Researcher: The target is a YCII-related domain-containing protein: MTTQASAAPSFHVLQYKYVPDILEKRTPFREAHLSKAGEKAAQGRIVLGGALAEPVDSALFVWKNSTTEEIEEFVKADPYILNGLVTDWSIRPYMVMIGQ

The starting nanobody, numbered sequentially along its chain, is: QVQLQESGGGLVQAGGSLRLSCAASGSTSSIFEMGWYRQAPGKEREFVAAITTNGIKLYADSVKGRFTISRDNAKNTVYLQMNSLKPEDTAVYYCAVESFGRRASLYWGQGTQVTVSS

A model of the two together, with the target as the first chain:
């Protein structure tokens, strides 16, 4: 049996910076936000996602085999973004050495 | 689905304490966060406290230092210890449970009244 080598998986980190009162403000949008992230997780596109705590001021999503443009589409449709809960965001390539 | 059973509300004087409990049953394996919200008459429901399955505790600024959230993993039960209660804490307190999978779901308890008299 002979197989052709496939390209190594690519990764990107999406980071959000939240408004200071995120825990209060997110309530009406949280279910929709988590459902959108859950859909991407089910597709294998988000492989790790969550918020930093102590304090809760940012989120980090590790994306697999996704272009910057696809991740930007997720960002632009995110209820947290649309409702002003995210003050800044960035997408950067991520060189994964451990945990893939 | 998830079923929630709340208890522990009541009437207490300012400065007093109450302990709320909420037990989750049913499809609990996908729960990642359990917590409490409250709603006073004429106001929107607001976040109070939450605890994640790995033990991270989150508090609204208005309750930090006075309220303590905890969880009994074996019983899928979350507790809210409310100390130094103020009349402003008067509200219906709702247990909330978040599950995560292909879709996120937010489940609510029936609510329990907490009344703090001056």
């Amino acid at each position: 049996m002979t197989t052709q080598a496939s390209a190594a998986p690519s990764f990107h980190v999406l980071q959000y910076k939240y408004v200071p009162d995120i825990l209060e403000k997110r309530t009406p949008f949280r279910e929709a936000h988590l459902s959108k992230a859950g859909e991407k997780a089910a597709q294998g596109r988000i492989v790790l996602g969550g918020a930093l705590a102590e304090p809760v001021d940012s989120a980090l999503f590790v994306w697999k085999n996704s272009t910057t443009e696809e991740i930007e589409e997720f960002v632009k449709a995110d209820p947290y973004i649309l409702n002003g809960l995210v003050t800044d965001w960035s997408i950067r390539p991520y060189m994964v050495m451990i945990g893939q | 689905q998830v079923q929630l059973q709340e208890s522990g509300g009541g009437l207490v004087q300012a400065g007093g304490s109450l302990r709320l409990s909420c037990a989750a049953s049913g499809s609990t394996s996908s729960i990642f966060e359990m917590g409490w919200y409250r709603q006073a008459p004429g106001k929107e429901r607001e976040f109070v406290a939450a605890i994640t399955t790995n033990g991270i505790k989150l508090y609204a600024d208005s309750v930090k230092g006075r309220f303590t959230i905890s969880r009994d993993n074996a019983k899928n039960t979350v507790y809210l210890q409310m100390n130094s209660l103020k009349p402003e804490d008067t509200a219906v307190y709702y247990c909330a449970v978040e599950s995560f999978g292909r879709r996120a779901s937010l489940y609510w308890g029936q609510g329990t009244q907490v009344t703090v008299s001056s």

Modeller: All structures and outcomes here are computed, not measured experimentally.

Researcher: Would you expect phenylalanine 100 to histidine to destabilise the complex?

Modeller: Yes, the complex is likely destabilised, and severely. The binder's Phe100, in CDR3, rests against the target's helical Leu34 and Gly38. With histidine, no reliable binding arrangement emerges. A smaller, more polar ring probably suits this nonpolar patch poorly.

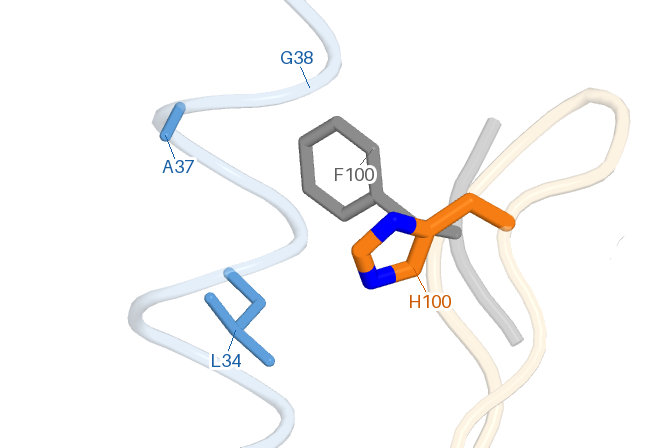
Phenylalanine 100 to histidine, overlaid on the earlier pose near Leu34, Ala37 and Gly38, with the old side chain gray, the new one orange and target residues blue. These views use one predicted model apiece and draw its polar contacts as dashes; only those that persist from model to model count as bonds in the text.

Researcher: What happens to affinity with glutamate 33 to aspartate?

Modeller: Predicted affinity falls sharply. Glu33, in CDR1, forms a salt bridge with the target's Arg30, whereas the variant cannot be placed with confidence. Aspartate keeps the charge but is one carbon shorter, so reach may matter.

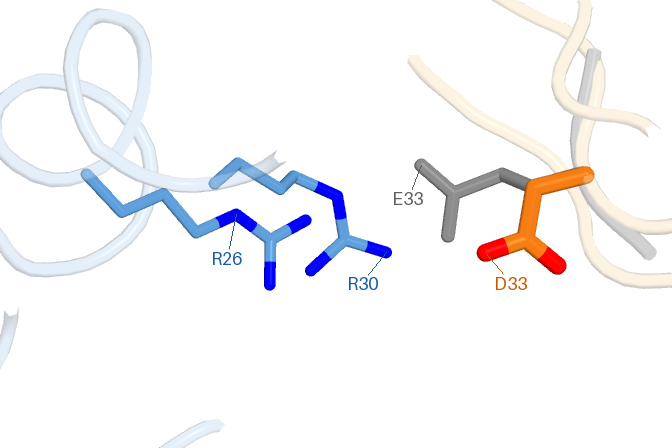
Glutamate 33 to aspartate, overlaid on the earlier pose near the target's Arg26 and Arg30.

Researcher: How do you rate isoleucine 56 to threonine with tyrosine 59 to phenylalanine?

Modeller: Harmful to binding, most likely. Before and after, these CDR2 positions only graze the target, 56 at Ala53 and 59 at Leu23. The contacts explain little, and neither edit can be singled out.

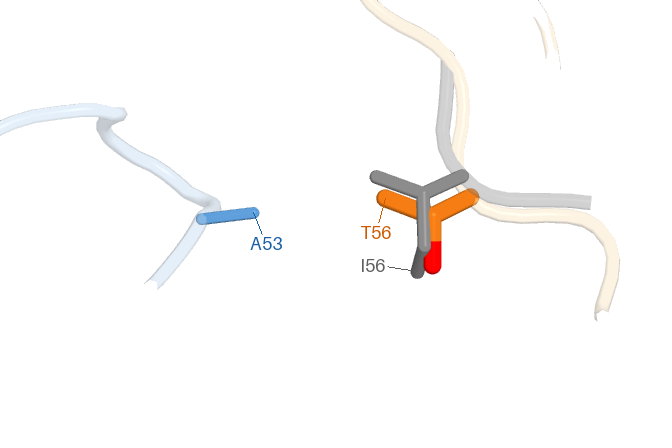
Isoleucine 56 to threonine beside the target's Ala53.

Researcher: How do arginine 102 to glycine and arginine 103 to glycine together change binding?

Modeller: They boost predicted binding, and this variant becomes the baseline. In CDR3, Arg102 skims the target's Gly38, Glu39 and Ala42, and Arg103 skims Ser35. The glycines make no lasting contact, while the binder's Ser105 replaces Ala104 against the target's Leu34. Shedding bulky, charged side chains that contribute little may let the loop settle, though the credit belongs to the pair.

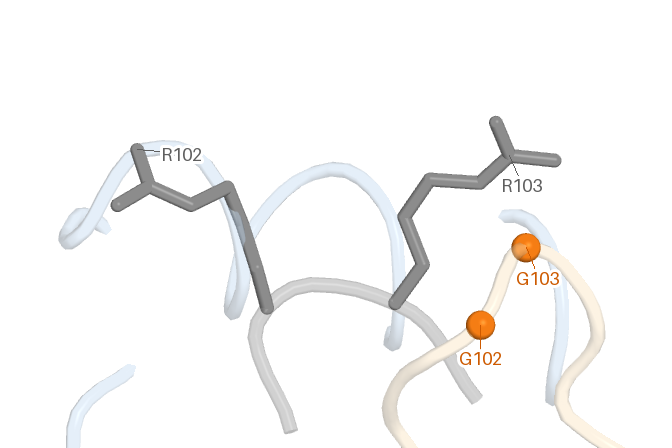
Arginines 102 and 103 to glycine, with the old binder overlaid on the new pose and no target residue near enough to draw.

Researcher: With leucine 106 to threonine, is binding tightened or loosened?

Modeller: Tightened, by the look of the prediction, so Thr106 joins the glycines in the baseline. Leu106, in CDR3, lies against the target's Glu31 and Leu34; threonine keeps only Glu31. The binder's Ala104 now meets Leu34 and Ser35, as Ser105 leaves Leu34. A smaller, polar side chain may be a better neighbour for the charged glutamate.

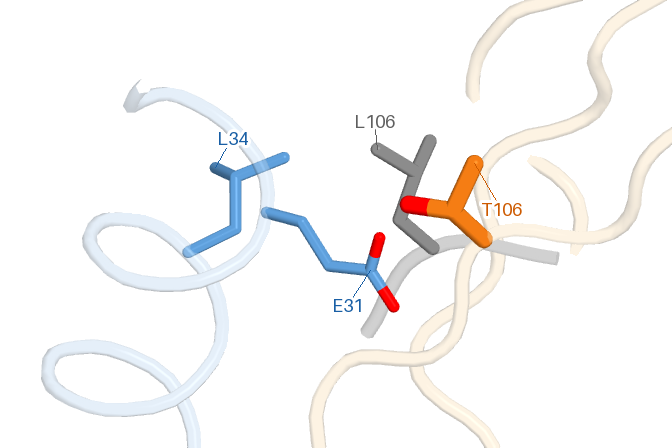
Leucine 106 to threonine beside the target's Glu31 and Leu34.

Researcher: Would glutamate 33 to methionine destabilise the complex?

Modeller: No, stability likely stays about the same, and the baseline stands. The salt bridge gives way to glancing contact with the target's Arg26 and Arg30. Elsewhere, the binder's Ser105 and Trp108 gain hydrogen bonds to Glu31, and Ser105 takes over at Leu34 as Ala104 loses its contacts. Those gains, or methionine's length, may offset the missing charge.

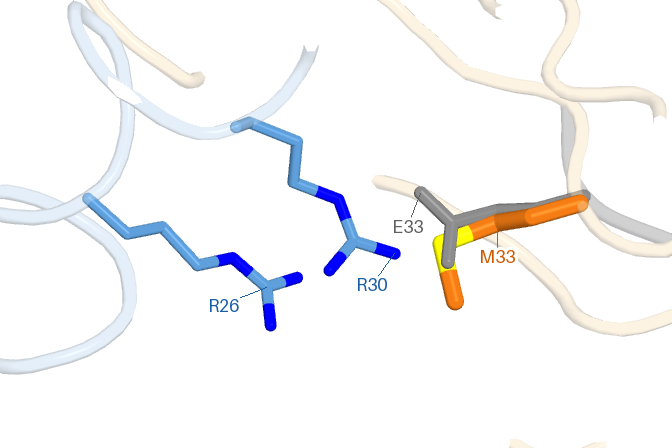
Glutamate 33 to methionine near the target's Arg26 and Arg30.

Researcher: What happens to affinity with threonine 52 to isoleucine plus threonine 106 to leucine?

Modeller: Predicted affinity drops steeply. Position 52, in CDR2, has no stable target contact either way, and 106 stays against Glu31. However, the binder's Phe100 loses Gly38 and Ala104 loses Ser35. Undoing the helpful threonine edit probably contributes, but Ile52 may too.

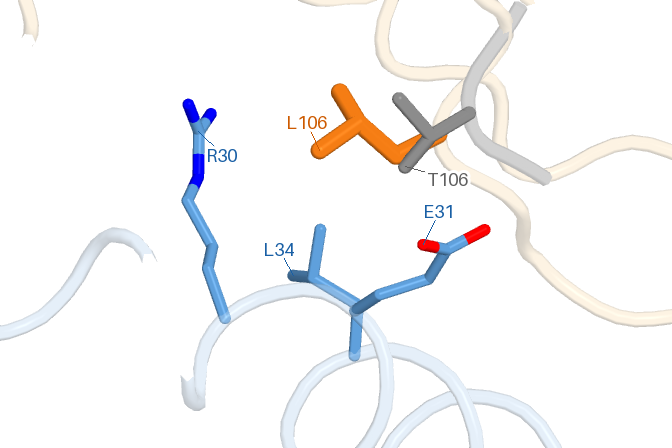
Threonine 106 to leucine near the target's Arg30, Glu31 and Leu34.

Researcher: Rate leucine 58 to threonine combined with threonine 106 to glycine.

Modeller: Very harmful, most likely. Leu58, in CDR2, nestles against the target's Leu23, whereas threonine merely brushes Leu23 and Val56. Gly106 trades packing on Glu31 for a backbone hydrogen bond. The binder's Ile56 also loses Ala53, and its Glu98 loses a salt bridge to Arg30. Reduced packing at either edited site could be responsible.

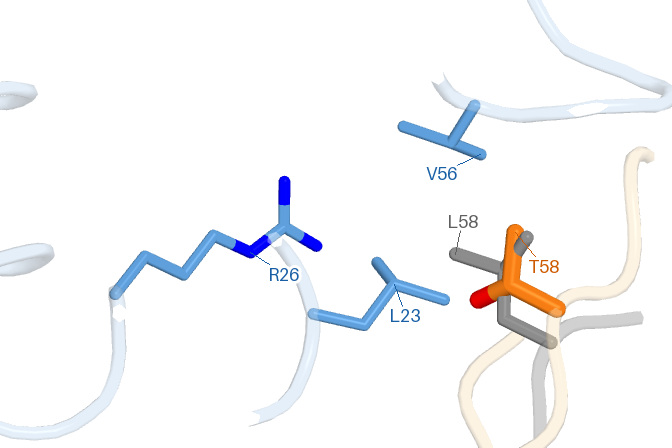
Leucine 58 to threonine near the target's Leu23, Arg26 and Val56.

Researcher: Briefly, how does glutamate 33 to arginine with leucine 58 to arginine change binding?

Modeller: It badly erodes predicted binding. The baseline pairs Glu33 with the target's Arg30 and Leu58 with Leu23; this variant finds no convincing pose. Positive charge facing an arginine, or charge against a hydrophobic leucine, could each explain that.

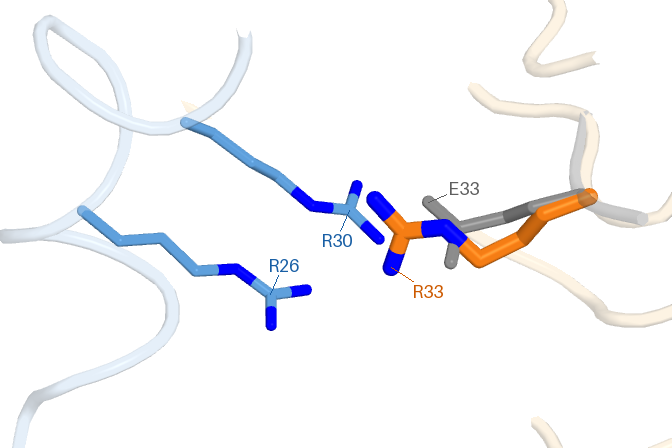
Glutamate 33 to arginine, overlaid on the earlier pose near the target's Arg26 and Arg30.

Researcher: Does alanine 104 to valine tighten or loosen binding?

Modeller: Seemingly neither, in the prediction, so alanine stays. Ala104, in CDR3, touches the target's Leu34 and Ser35. Valine retains only Leu34, while the binder's Phe100 picks up Ala41. There appears to be room for a slightly larger nonpolar group, without any net gain.

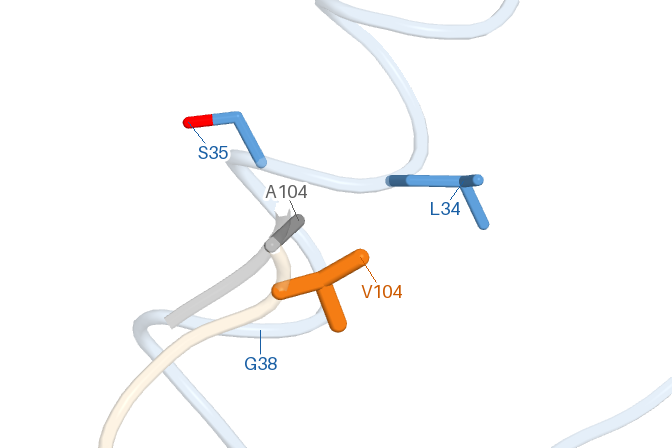
Alanine 104 to valine near the target's Leu34, Ser35 and Gly38.

Researcher: Would you expect phenylalanine 32 to leucine to destabilise the complex?

Modeller: No, predicted stability is about level, and the baseline is kept. Phe32, in CDR1, leans on the target's Leu34, while leucine makes no persistent contact. The binder's Phe100 gains Ala41 and Ala104 loses Ser35. This ring seems dispensable, perhaps because CDR3 also covers Leu34.

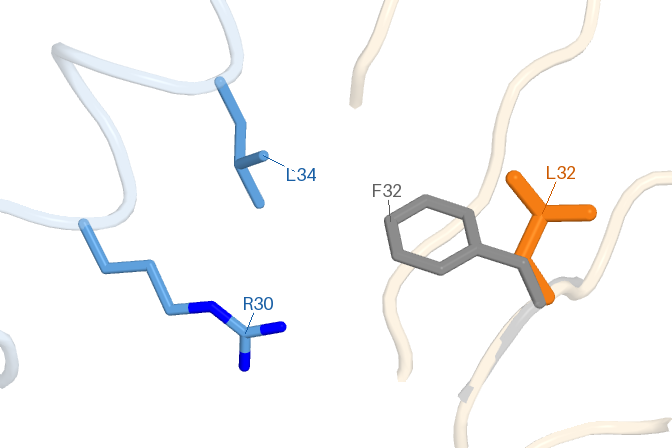
Phenylalanine 32 to leucine near the target's Arg30 and Leu34.

Researcher: What does glutamate 33 to serine do to affinity?

Modeller: Computed affinity falls a long way. Serine gives up the salt bridge to the target's Arg30 without any steady replacement, and the binder's Ala104 loses Leu34 and Ser35. Since aspartate also fares badly and methionine is tolerated, length may count for more than charge alone.

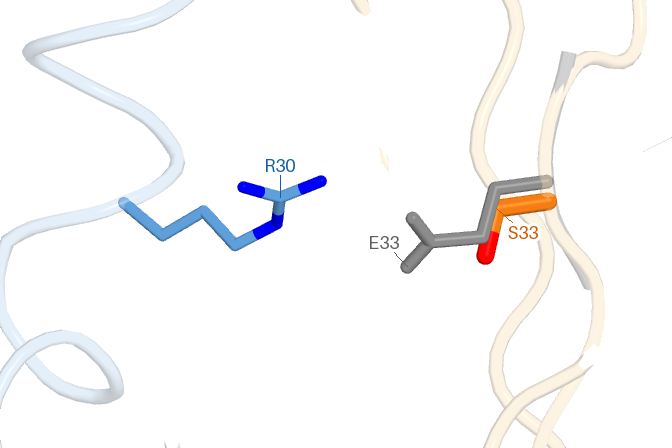
Glutamate 33 to serine near the target's Arg30.

Researcher: How would you rate glutamate 33 to methionine with lysine 57 to leucine?

Modeller: Strongly harmful, most likely. Met33 swaps the salt bridge for a faint touch on the target's Arg30, and position 57, in CDR2, has no regular target contact before or after. Methionine alone is neutral, which points to Leu57 or the combination, though the contacts don't show why.

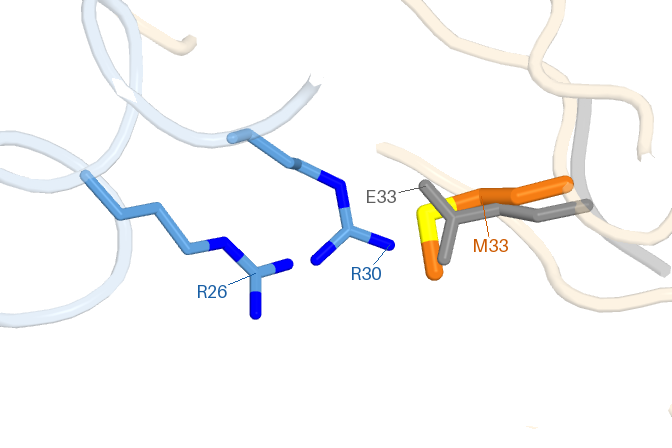
Glutamate 33 to methionine beside the target's Arg26 and Arg30.

Researcher: Explain how phenylalanine 100 to arginine plus glycine 102 to serine changes binding.

Modeller: It is expected to erode binding greatly. Phe100 covers the target's Leu34 and Gly38, while Gly102 makes no lasting contact; the variant has no dependable pose. As with histidine, polarity at 100 is a plausible cause, but serine might also restrict the loop.

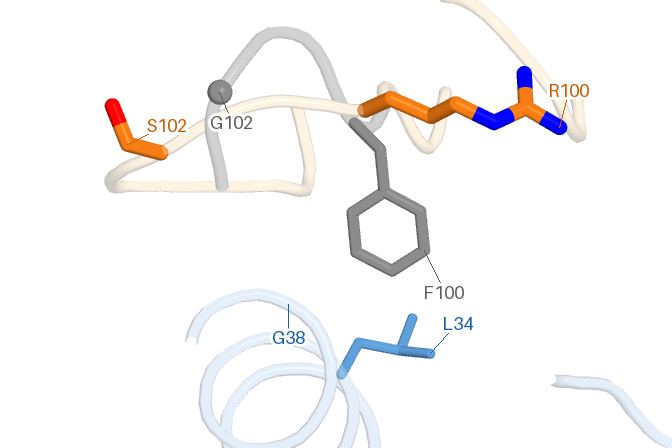
Phenylalanine 100 to arginine and glycine 102 to serine, overlaid on the earlier pose near the target's Leu34 and Gly38.

Researcher: With isoleucine 56 to arginine, is binding tightened or loosened?

Modeller: Loosened, going by the prediction. Ile56 sits against Ala53 in a target loop. Arginine keeps that contact and adds a salt bridge to Glu54. Meanwhile, the binder's Ala104 loses Leu34 and Ser35, and Ser105 engages Leu34 and the Glu31 backbone. That shift also occurs with methionine 33 at no net cost, so it is an incomplete explanation. The new bridge may not repay the cost of stripping water from its charges.

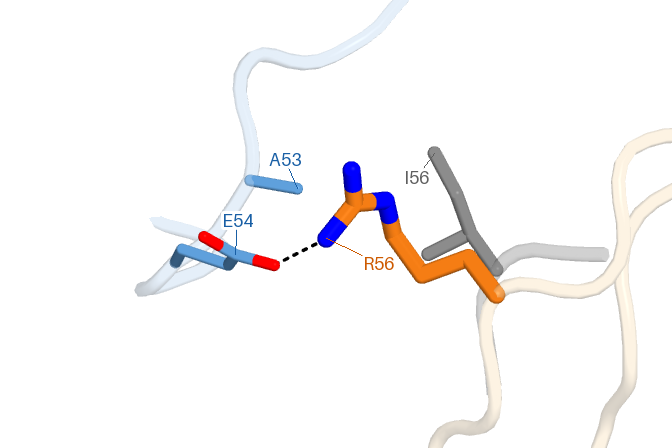
Isoleucine 56 to arginine beside the target's Ala53 and Glu54.

Researcher: Would glutamate 33 to threonine with tyrosine 59 to aspartate destabilise the complex?

Modeller: Yes, it is likely destabilised by a wide margin. In the baseline, Glu33 bridges to the target's Arg30 and Tyr59 grazes Leu23; the variant yields no trustworthy arrangement. Threonine fits the pattern of short residues faring poorly at 33, but Asp59 may share the blame.

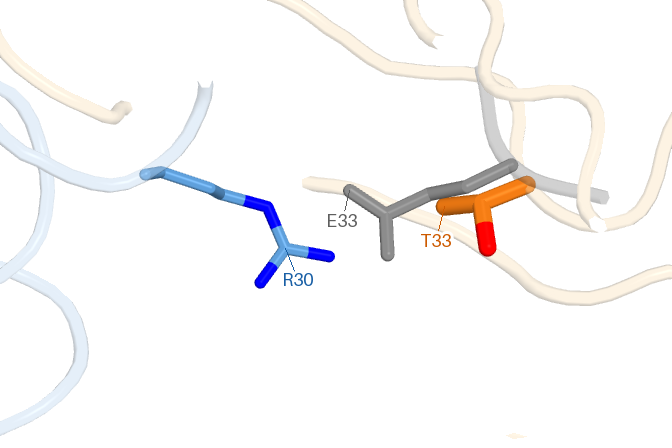
Glutamate 33 to threonine near the target's Arg30.

Researcher: Which design is best overall?

Modeller: The baseline carrying arginine 102 to glycine, arginine 103 to glycine and leucine 106 to threonine. It is predicted to bind far better than the start, with moderate confidence in its interface: QVQLQESGGGLVQAGGSLRLSCAASGSTSSIFEMGWYRQAPGKEREFVAAITTNGIKLYADSVKGRFTISRDNAKNTVYLQMNSLKPEDTAVYYCAVESFGGGASTYWGQGTQVTVSS

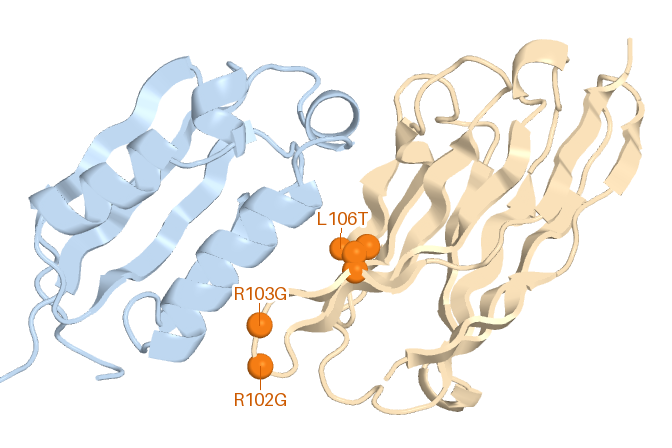
The final complex, with the target pale blue, the binder pale orange and side chains differing from the start shown as orange spheres.

Researcher: What does this target want from a binder?

Modeller: The predictions favor nonpolar cover along its helical surface: the binder's Phe100 on Leu34 and Gly38, alanine or valine at 104 on Leu34, and Leu58 on Leu23. Framework Phe47 and Tyr37 also meet Leu23 and Thr27, though neither is varied here. The target's Arg30 pairs with the binder's Glu33 and Glu98, and position 33 appears to need a long side chain, either glutamate or methionine.

They also favor glycines at 102 and 103, threonine at 106 beside the target's Glu31, and isoleucine at 56 against Ala53. They count against short residues at 33, polar ones at 100 and arginine at 56. More tentatively, since these edits come paired with others, they favor keeping Leu58 and Lys57 and avoiding positive charge opposite the target's Arg30.